Variants of a minibinder against NfuA

Target, the 4Fe-4S-binding domain of the Fe-S cluster biogenesis protein NfuA from Micromonosporaceae: MTTPDAAAARVEVLIEQLRAGPDPRSALVADELVRCLVQLYGEGLRRVVERLGPEGATALCDDPLVESLLLVHDLHPAGPRERITRALERLRPRVGELDLLGIGDDGVVRLRAAGSRGCGSAQRSLIESAVRRVAPEAVRVEVETPPPLLQVTRRPG

Starting binder: SRKKLISLALQALFITALLDYHAVDSSNLSEEEKREAKQRFVRAMHKYARMLLRINPDKYKEFMPIVDKLKAEGA

Structure prediction before any mutation:
Amino acid sequence: MTTPDAAAARVEVLIEQLRAGPDPRSALVADELVRCLVQLYGEGLRRVVERLGPEGATALCDDPLVESLLLVHDLHPAGPRERITRALERLRPRVGELDLLGIGDDGVVRLRAAGSRGCGSAQRSLIESAVRRVAPEAVRVEVETPPPLLQVTRRPG
Amino acid sequence: SRKKLISLALQALFITALLDYHAVDSSNLSEEEKREAKQRFVRAMHKYARMLLRINPDKYKEFMPIVDKLKAEGA
């Protein structure tokens, strides 16, 4: 049985064989064939999602490969705000409450941490990783924290 | 394990959008519609390139300069 990654790697090998072969136009034809198949299966997937409706499409997202294909084809049933909000809810036991402030046109996802404590670098890395997993088009994740109190109880040296 | 299939799909979609971008000028669209169509294709290419960053960084590095060039030409 061939895994999806093994099949994709085989496609790459076949195209390279054609590119190195006696008629380089064959590689261009193969490239176009791949593009057409991606579009064909993308349209097929769109029709499946339409027949299932939002609840059925959401159930399809239990499979990470299917979820990735839906994202690639702009068919994910949840928008980026909902996907990020759900990811933050799942992360709450580890990092506390986070509010999604917005997603800019520049691809920056802006979050706000609740409470008076700052968000450390390890927590920021964890949050960024989780957000980018469900919104891979995000360029950067910024976490705003309330400024620390000027009269902090921590003593200097 | 699934990264190569998704990478192949993203690469195909990026190149398709690039070809569509270049085809806009020969269309029957108005000048305003041509500008809008080109912007949509550049945004799509940018999205596909960003999605490649973690799963195929070499292709991200190959595709992002193309996006940057087309954004500058349309600005």

All structures and effects on binding are computed predictions that no experiment has tested.

1. Q: Binder Ser1 grazes target Asp5. Should Ser1→Asn be considered a gain-of-binding variant? A: No, the predicted effect is neutral. Asn1 is just as peripheral, and the starting design remains the baseline.

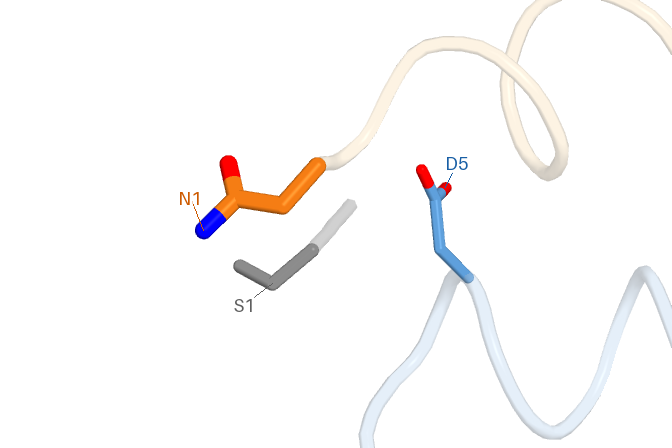
Ser1→Asn beside target Asp5, with the old side chain gray, the new one orange and target residues blue. These views use one predicted model apiece and draw its polar contacts as dashes; the text follows the consensus of the predictions, so the two can differ.

2. Q: Binder Leu10 rests on target Val72, and Arg54 lies against the target's like-charged Arg132. Do Leu10→Phe and Arg54→Ala improve binding? A: No, predicted binding is far worse. The binder cannot be placed reliably, so contacts offer no explanation, and neither mutation can be blamed alone.

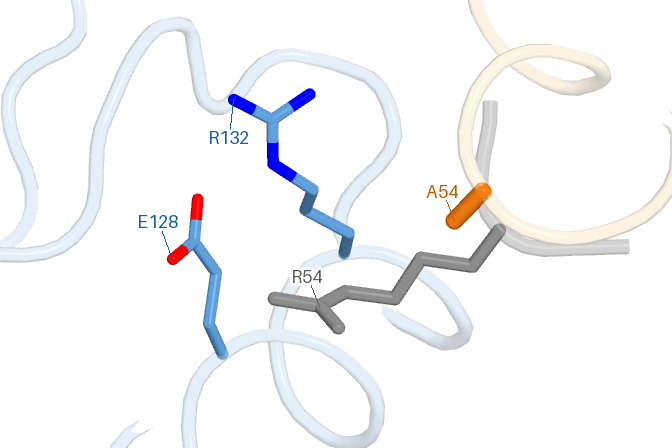
Arg54→Ala with target Glu128 and Arg132.

3. Q: Binder Lys4 touches target Asp5 and Ala9, and Ile15 meets target Arg35. If I can only afford improvements, does Lys4→Val with Ile15→Trp qualify? A: It doesn't; predicted binding goes down. No dependable pose emerges, leaving the cause unclear.

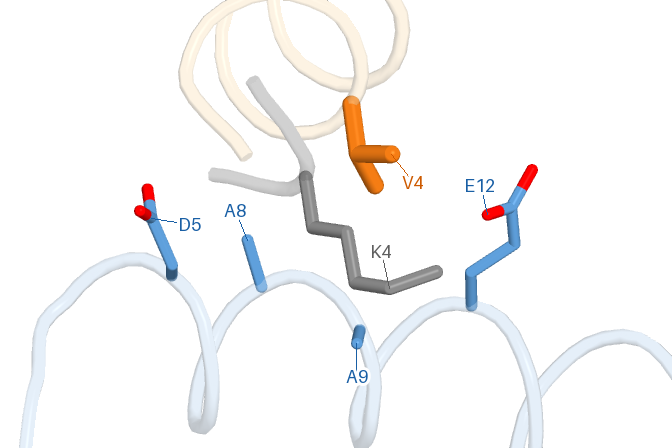
Lys4→Val with target Asp5, Ala8, Ala9 and Glu12.

4. Q: Binder Arg2, in the opening loop, contacts target Pro64 and Leu65 and makes a backbone hydrogen bond to Asp5. Does Arg2→His count as a gain? A: Yes, it is predicted to gain binding and becomes the baseline. His2 keeps only the Leu65 contact, while binder Arg50 reaches target Gly107. A compact, mostly uncharged side chain may suit this edge, though the contacts don't clearly explain the gain.

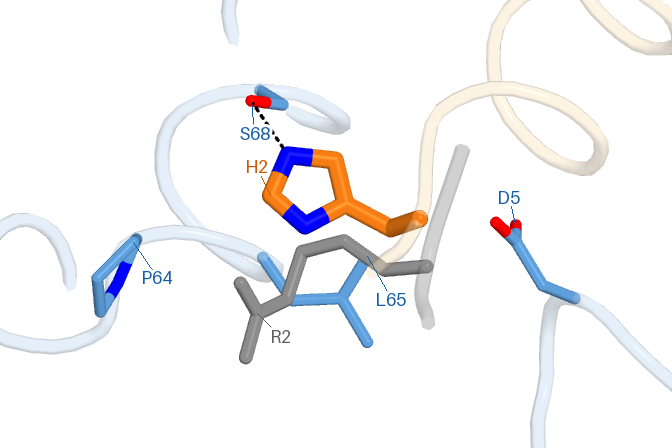
Arg2→His with target Asp5, Pro64, Leu65 and Ser68.

5. Q: Binder Leu13, in the first helix, sits against target Val38 and Val72. Does Leu13→Arg make the binder bind better? A: Yes, modelled binding goes up, and this becomes the baseline. Arg13 keeps both contacts, adds target His73, hydrogen-bonds to the Val72 backbone and forms a salt bridge with Asp74. Its long stem probably replaces leucine's packing while its charged tip finds polar partners. Elsewhere, binder Arg50 leaves target Gly107, and binder Arg54's charge no longer sits near target Arg132.

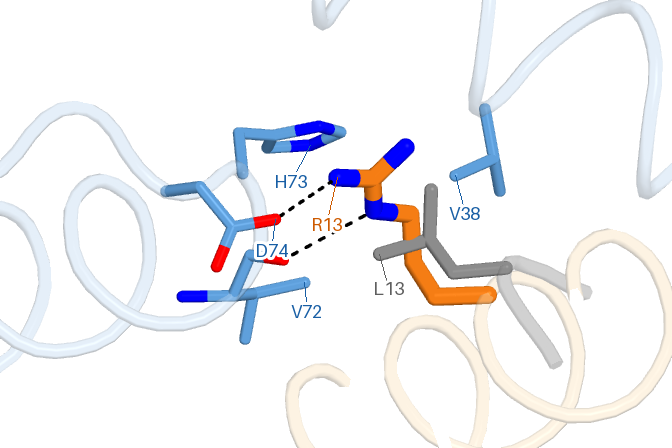
Leu13→Arg with target Val38, Val72, His73 and Asp74.

6. Q: Binder Ala9 scarcely reaches target Val38 and Val72, while Ile15 leans on target Arg35. On a budget for improvements only, does Ala9→Phe with Ile15→Gln qualify? A: It doesn't; predicted binding is flat. Phe9 contacts target Val38, Leu69, Val72 and His73, but binder Arg13 loses its packing against Val72. Gln15 nearly lets go of Arg35, which binder Leu19 now meets. Gains and losses may cancel.

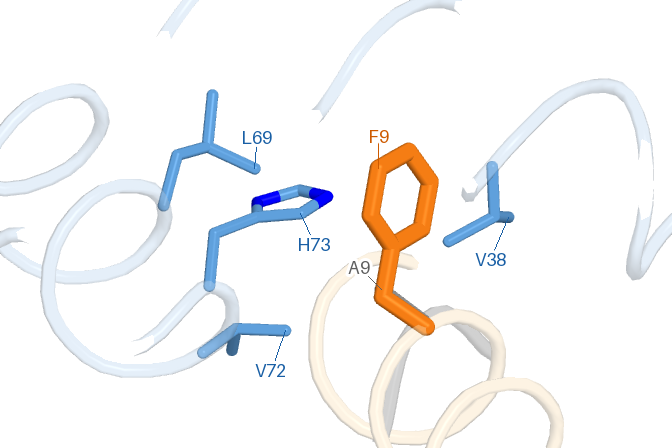
Ala9→Phe with target Val38, Leu69, Val72 and His73.

7. Q: Binder Ile6 nestles among target Leu65, Ser68, Leu69 and Val72, and Tyr48 hydrogen-bonds to target Asp74. Is Ile6→Tyr with Tyr48→Arg a gain-of-binding variant? A: No, the predicted loss is large. Arg48 bonds to the Val72 backbone and pairs with Asp74, but Tyr6 loses both leucines. Poorer hydrophobic packing may be responsible, or crowding of positive charge around Asp74; the pair doesn't separate these.

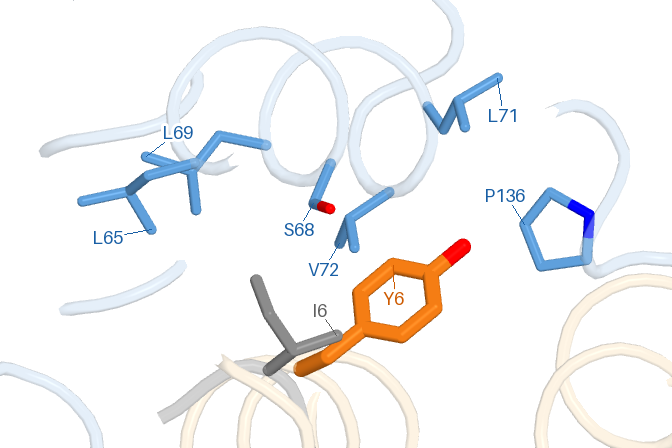
Ile6→Tyr with target residues including Leu65, Ser68, Leu69 and Val72.

8. Q: Binder Met51, in the second helix, lies on target Leu71 and Pro136. Does Met51→Tyr strengthen binding? A: No, it is predicted to bind worse. Tyr51 touches the same residues, so contacts don't explain the loss. Flexible methionine may fit better than a rigid ring.

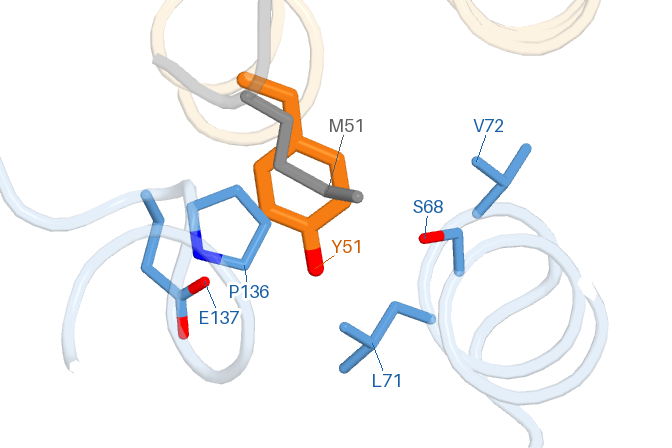
Met51→Tyr with target Ser68, Leu71, Val72, Pro136 and Glu137.

9. Q: Binder Ile6 touches target Leu65, Ser68, Leu69 and Val72, and Met51 touches target Leu71 and Pro136. If I fund only better binders, does Ile6→Leu with Met51→Tyr qualify? A: It doesn't; computed binding drops. Leu6 loses Leu65 and Val72, while Tyr51 trades Leu71 for target Val72 and Glu137. Tyr51 is unfavorable alone, so leucine's share is uncertain.

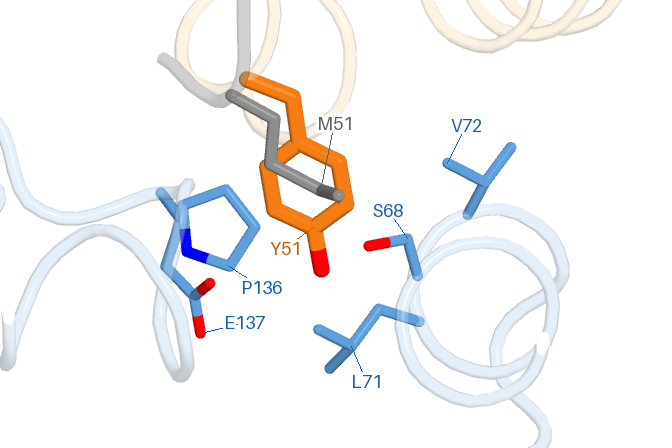
Met51→Tyr in the paired variant, with target Ser68, Leu71, Val72, Pro136 and Glu137.

10. Q: Binder Leu8 fits against target Ala8, Val11 and Val34. Should Leu8→Tyr be considered a gain? A: No, it loses binding in the model. Tyr8 gives up target Ala8 and reaches target Glu12 and Ile15. This nonpolar patch probably suits leucine better than a larger ring with a polar tip.

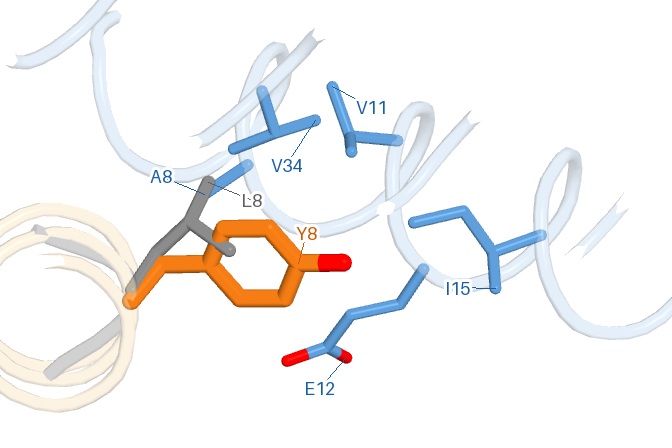
Leu8→Tyr with target Ala8, Val11, Glu12, Ile15 and Val34.

11. Q: Binder Lys4 contacts target Ala9 and Asp5, bonding to the latter through its backbone. Does Lys4→His help binding? A: No, predicted binding stays about the same. His4 keeps those interactions, adds target Ala8 and hydrogen-bonds to Glu12. Binder His2 and Leu5 both lose target Pro4, possibly offsetting the additions.

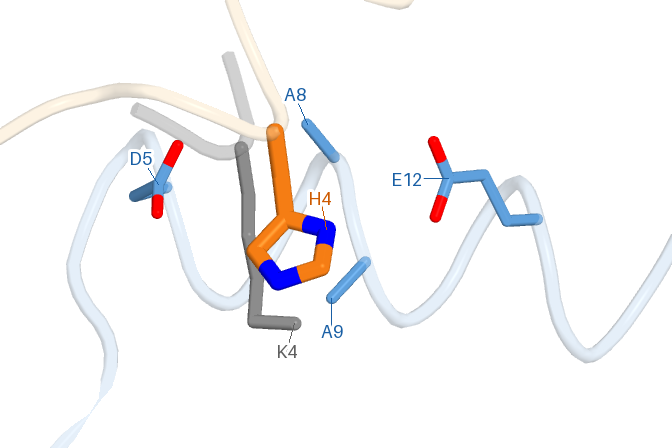
Lys4→His with target Asp5, Ala8, Ala9 and Glu12.

12. Q: Binder Arg13 engages target Val38, Val72, His73 and Asp74. I only have budget for improvements; does Arg13→Asn qualify? A: It doesn't; binding is expected to fall. Asn13 retains only the hydrogen bond to the Val72 backbone. With leucine also less favorable here, arginine's advantage likely comes from combining reach, packing and charge.

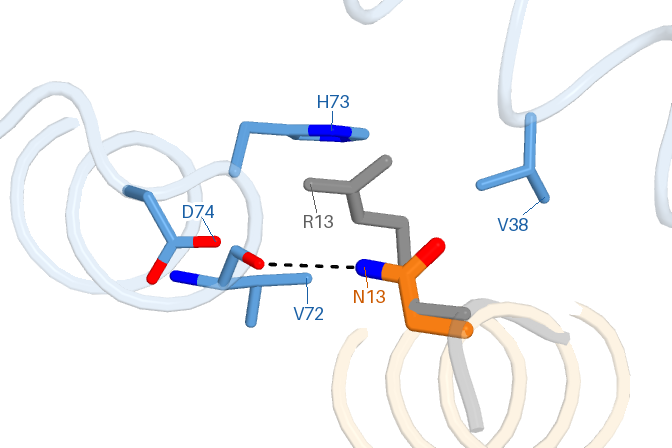
Arg13→Asn with target Val38, Val72, His73 and Asp74.

13. Q: Binder Leu19 just brushes target Arg35. Is Leu19→Met a gain-of-binding variant? A: No, the modelled effect is neutral. Met19 settles against Arg35, but closer contact here apparently adds little.

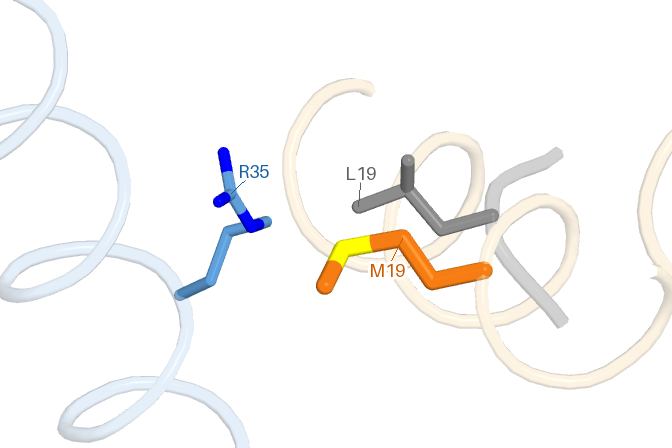
Leu19→Met with target Arg35.

14. Q: Binder Ala9 lightly touches target Val38 and Val72. Binder Arg50 rests on target Val139, bonds to the Ala138 and Val139 backbones and lies near Arg132. Do Ala9→Leu and Arg50→Asn improve binding? A: Yes, predicted binding goes up, and both join the baseline. Leu9 presses against target Val38, while Asn50 bonds to the target's Asp106 backbone and contacts Glu137 and Val139. Binder His46 and Lys47 gain packing, while Ile6, Leu8 and Arg13 lose some. Better filling at position 9 or less repulsion at 50 could explain the gain, but neither is tested alone.

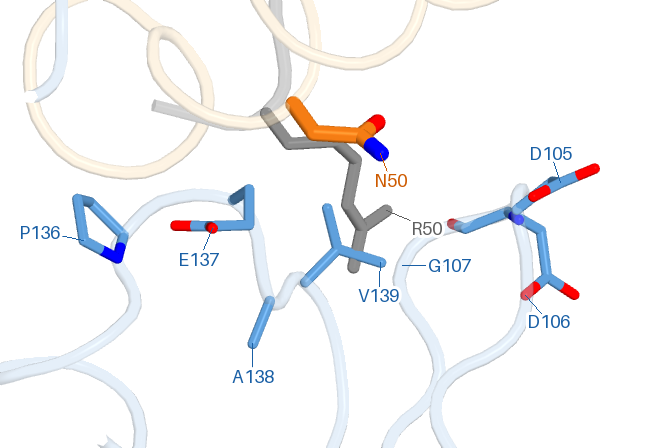
Arg50→Asn with target residues including Asp106, Glu137, Ala138 and Val139.

15. Q: Binder His2 now lies against target Pro4 and Leu65. With only improvements in my budget, does His2→Tyr qualify? A: It doesn't; computed binding is flat. Tyr2 keeps both contacts, suggesting that either ring serves.

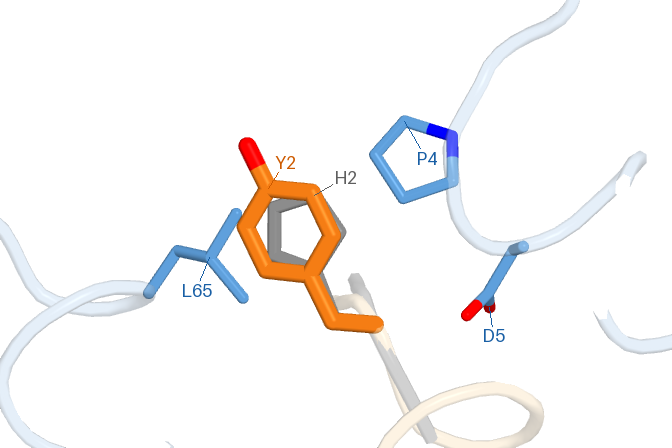
His2→Tyr with target Pro4, Asp5 and Leu65.

16. Q: Binder Ser1 still hardly reaches target Asp5. Should Ser1→Asn be considered a gain on this baseline? A: No, it is again predicted to be neutral. Asn1 likewise makes little contact, probably too little to matter.

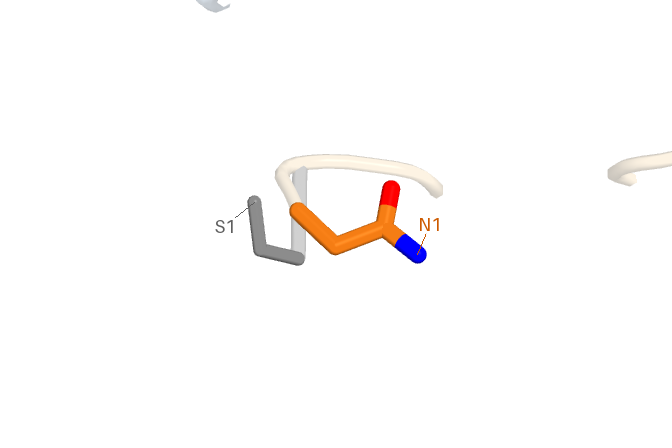
Ser1→Asn, with no target residue close enough to be drawn.

The best design carries Arg2→His, Ala9→Leu, Leu13→Arg and Arg50→Asn. It has a confidently modelled interface and is predicted to bind far better than the start.

Its sequence: SHKKLISLLLQARFITALLDYHAVDSSNLSEEEKREAKQRFVRAMHKYANMLLRINPDKYKEFMPIVDKLKAEGA

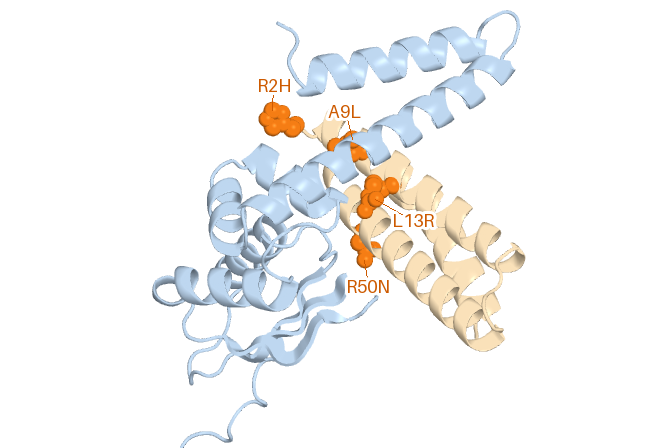
The final complex, with the target pale blue, the binder pale orange and the changed side chains as orange spheres.

The predictions favor a first helix that lays aliphatic side chains (Ile6, Leu8, Leu9 and Leu10) against target Val11, Val38 and Val72, while the backbone of binder residues 3 to 5 bonds to target Asp5. At binder position 13 they favor arginine, which packs and also joins Lys47 and Tyr48 around target Asp74. Elsewhere on the binder, they favor histidine or tyrosine at 2, methionine at 51 against target Leu71 and Pro136, and neutral asparagine at 50, at least alongside Leu9.

They disfavor tyrosine at binder positions 8 and 51 and short asparagine at 13. Aromatic residues at 6, 10 and 15 also merit caution, although each loses predicted binding only as part of a pair.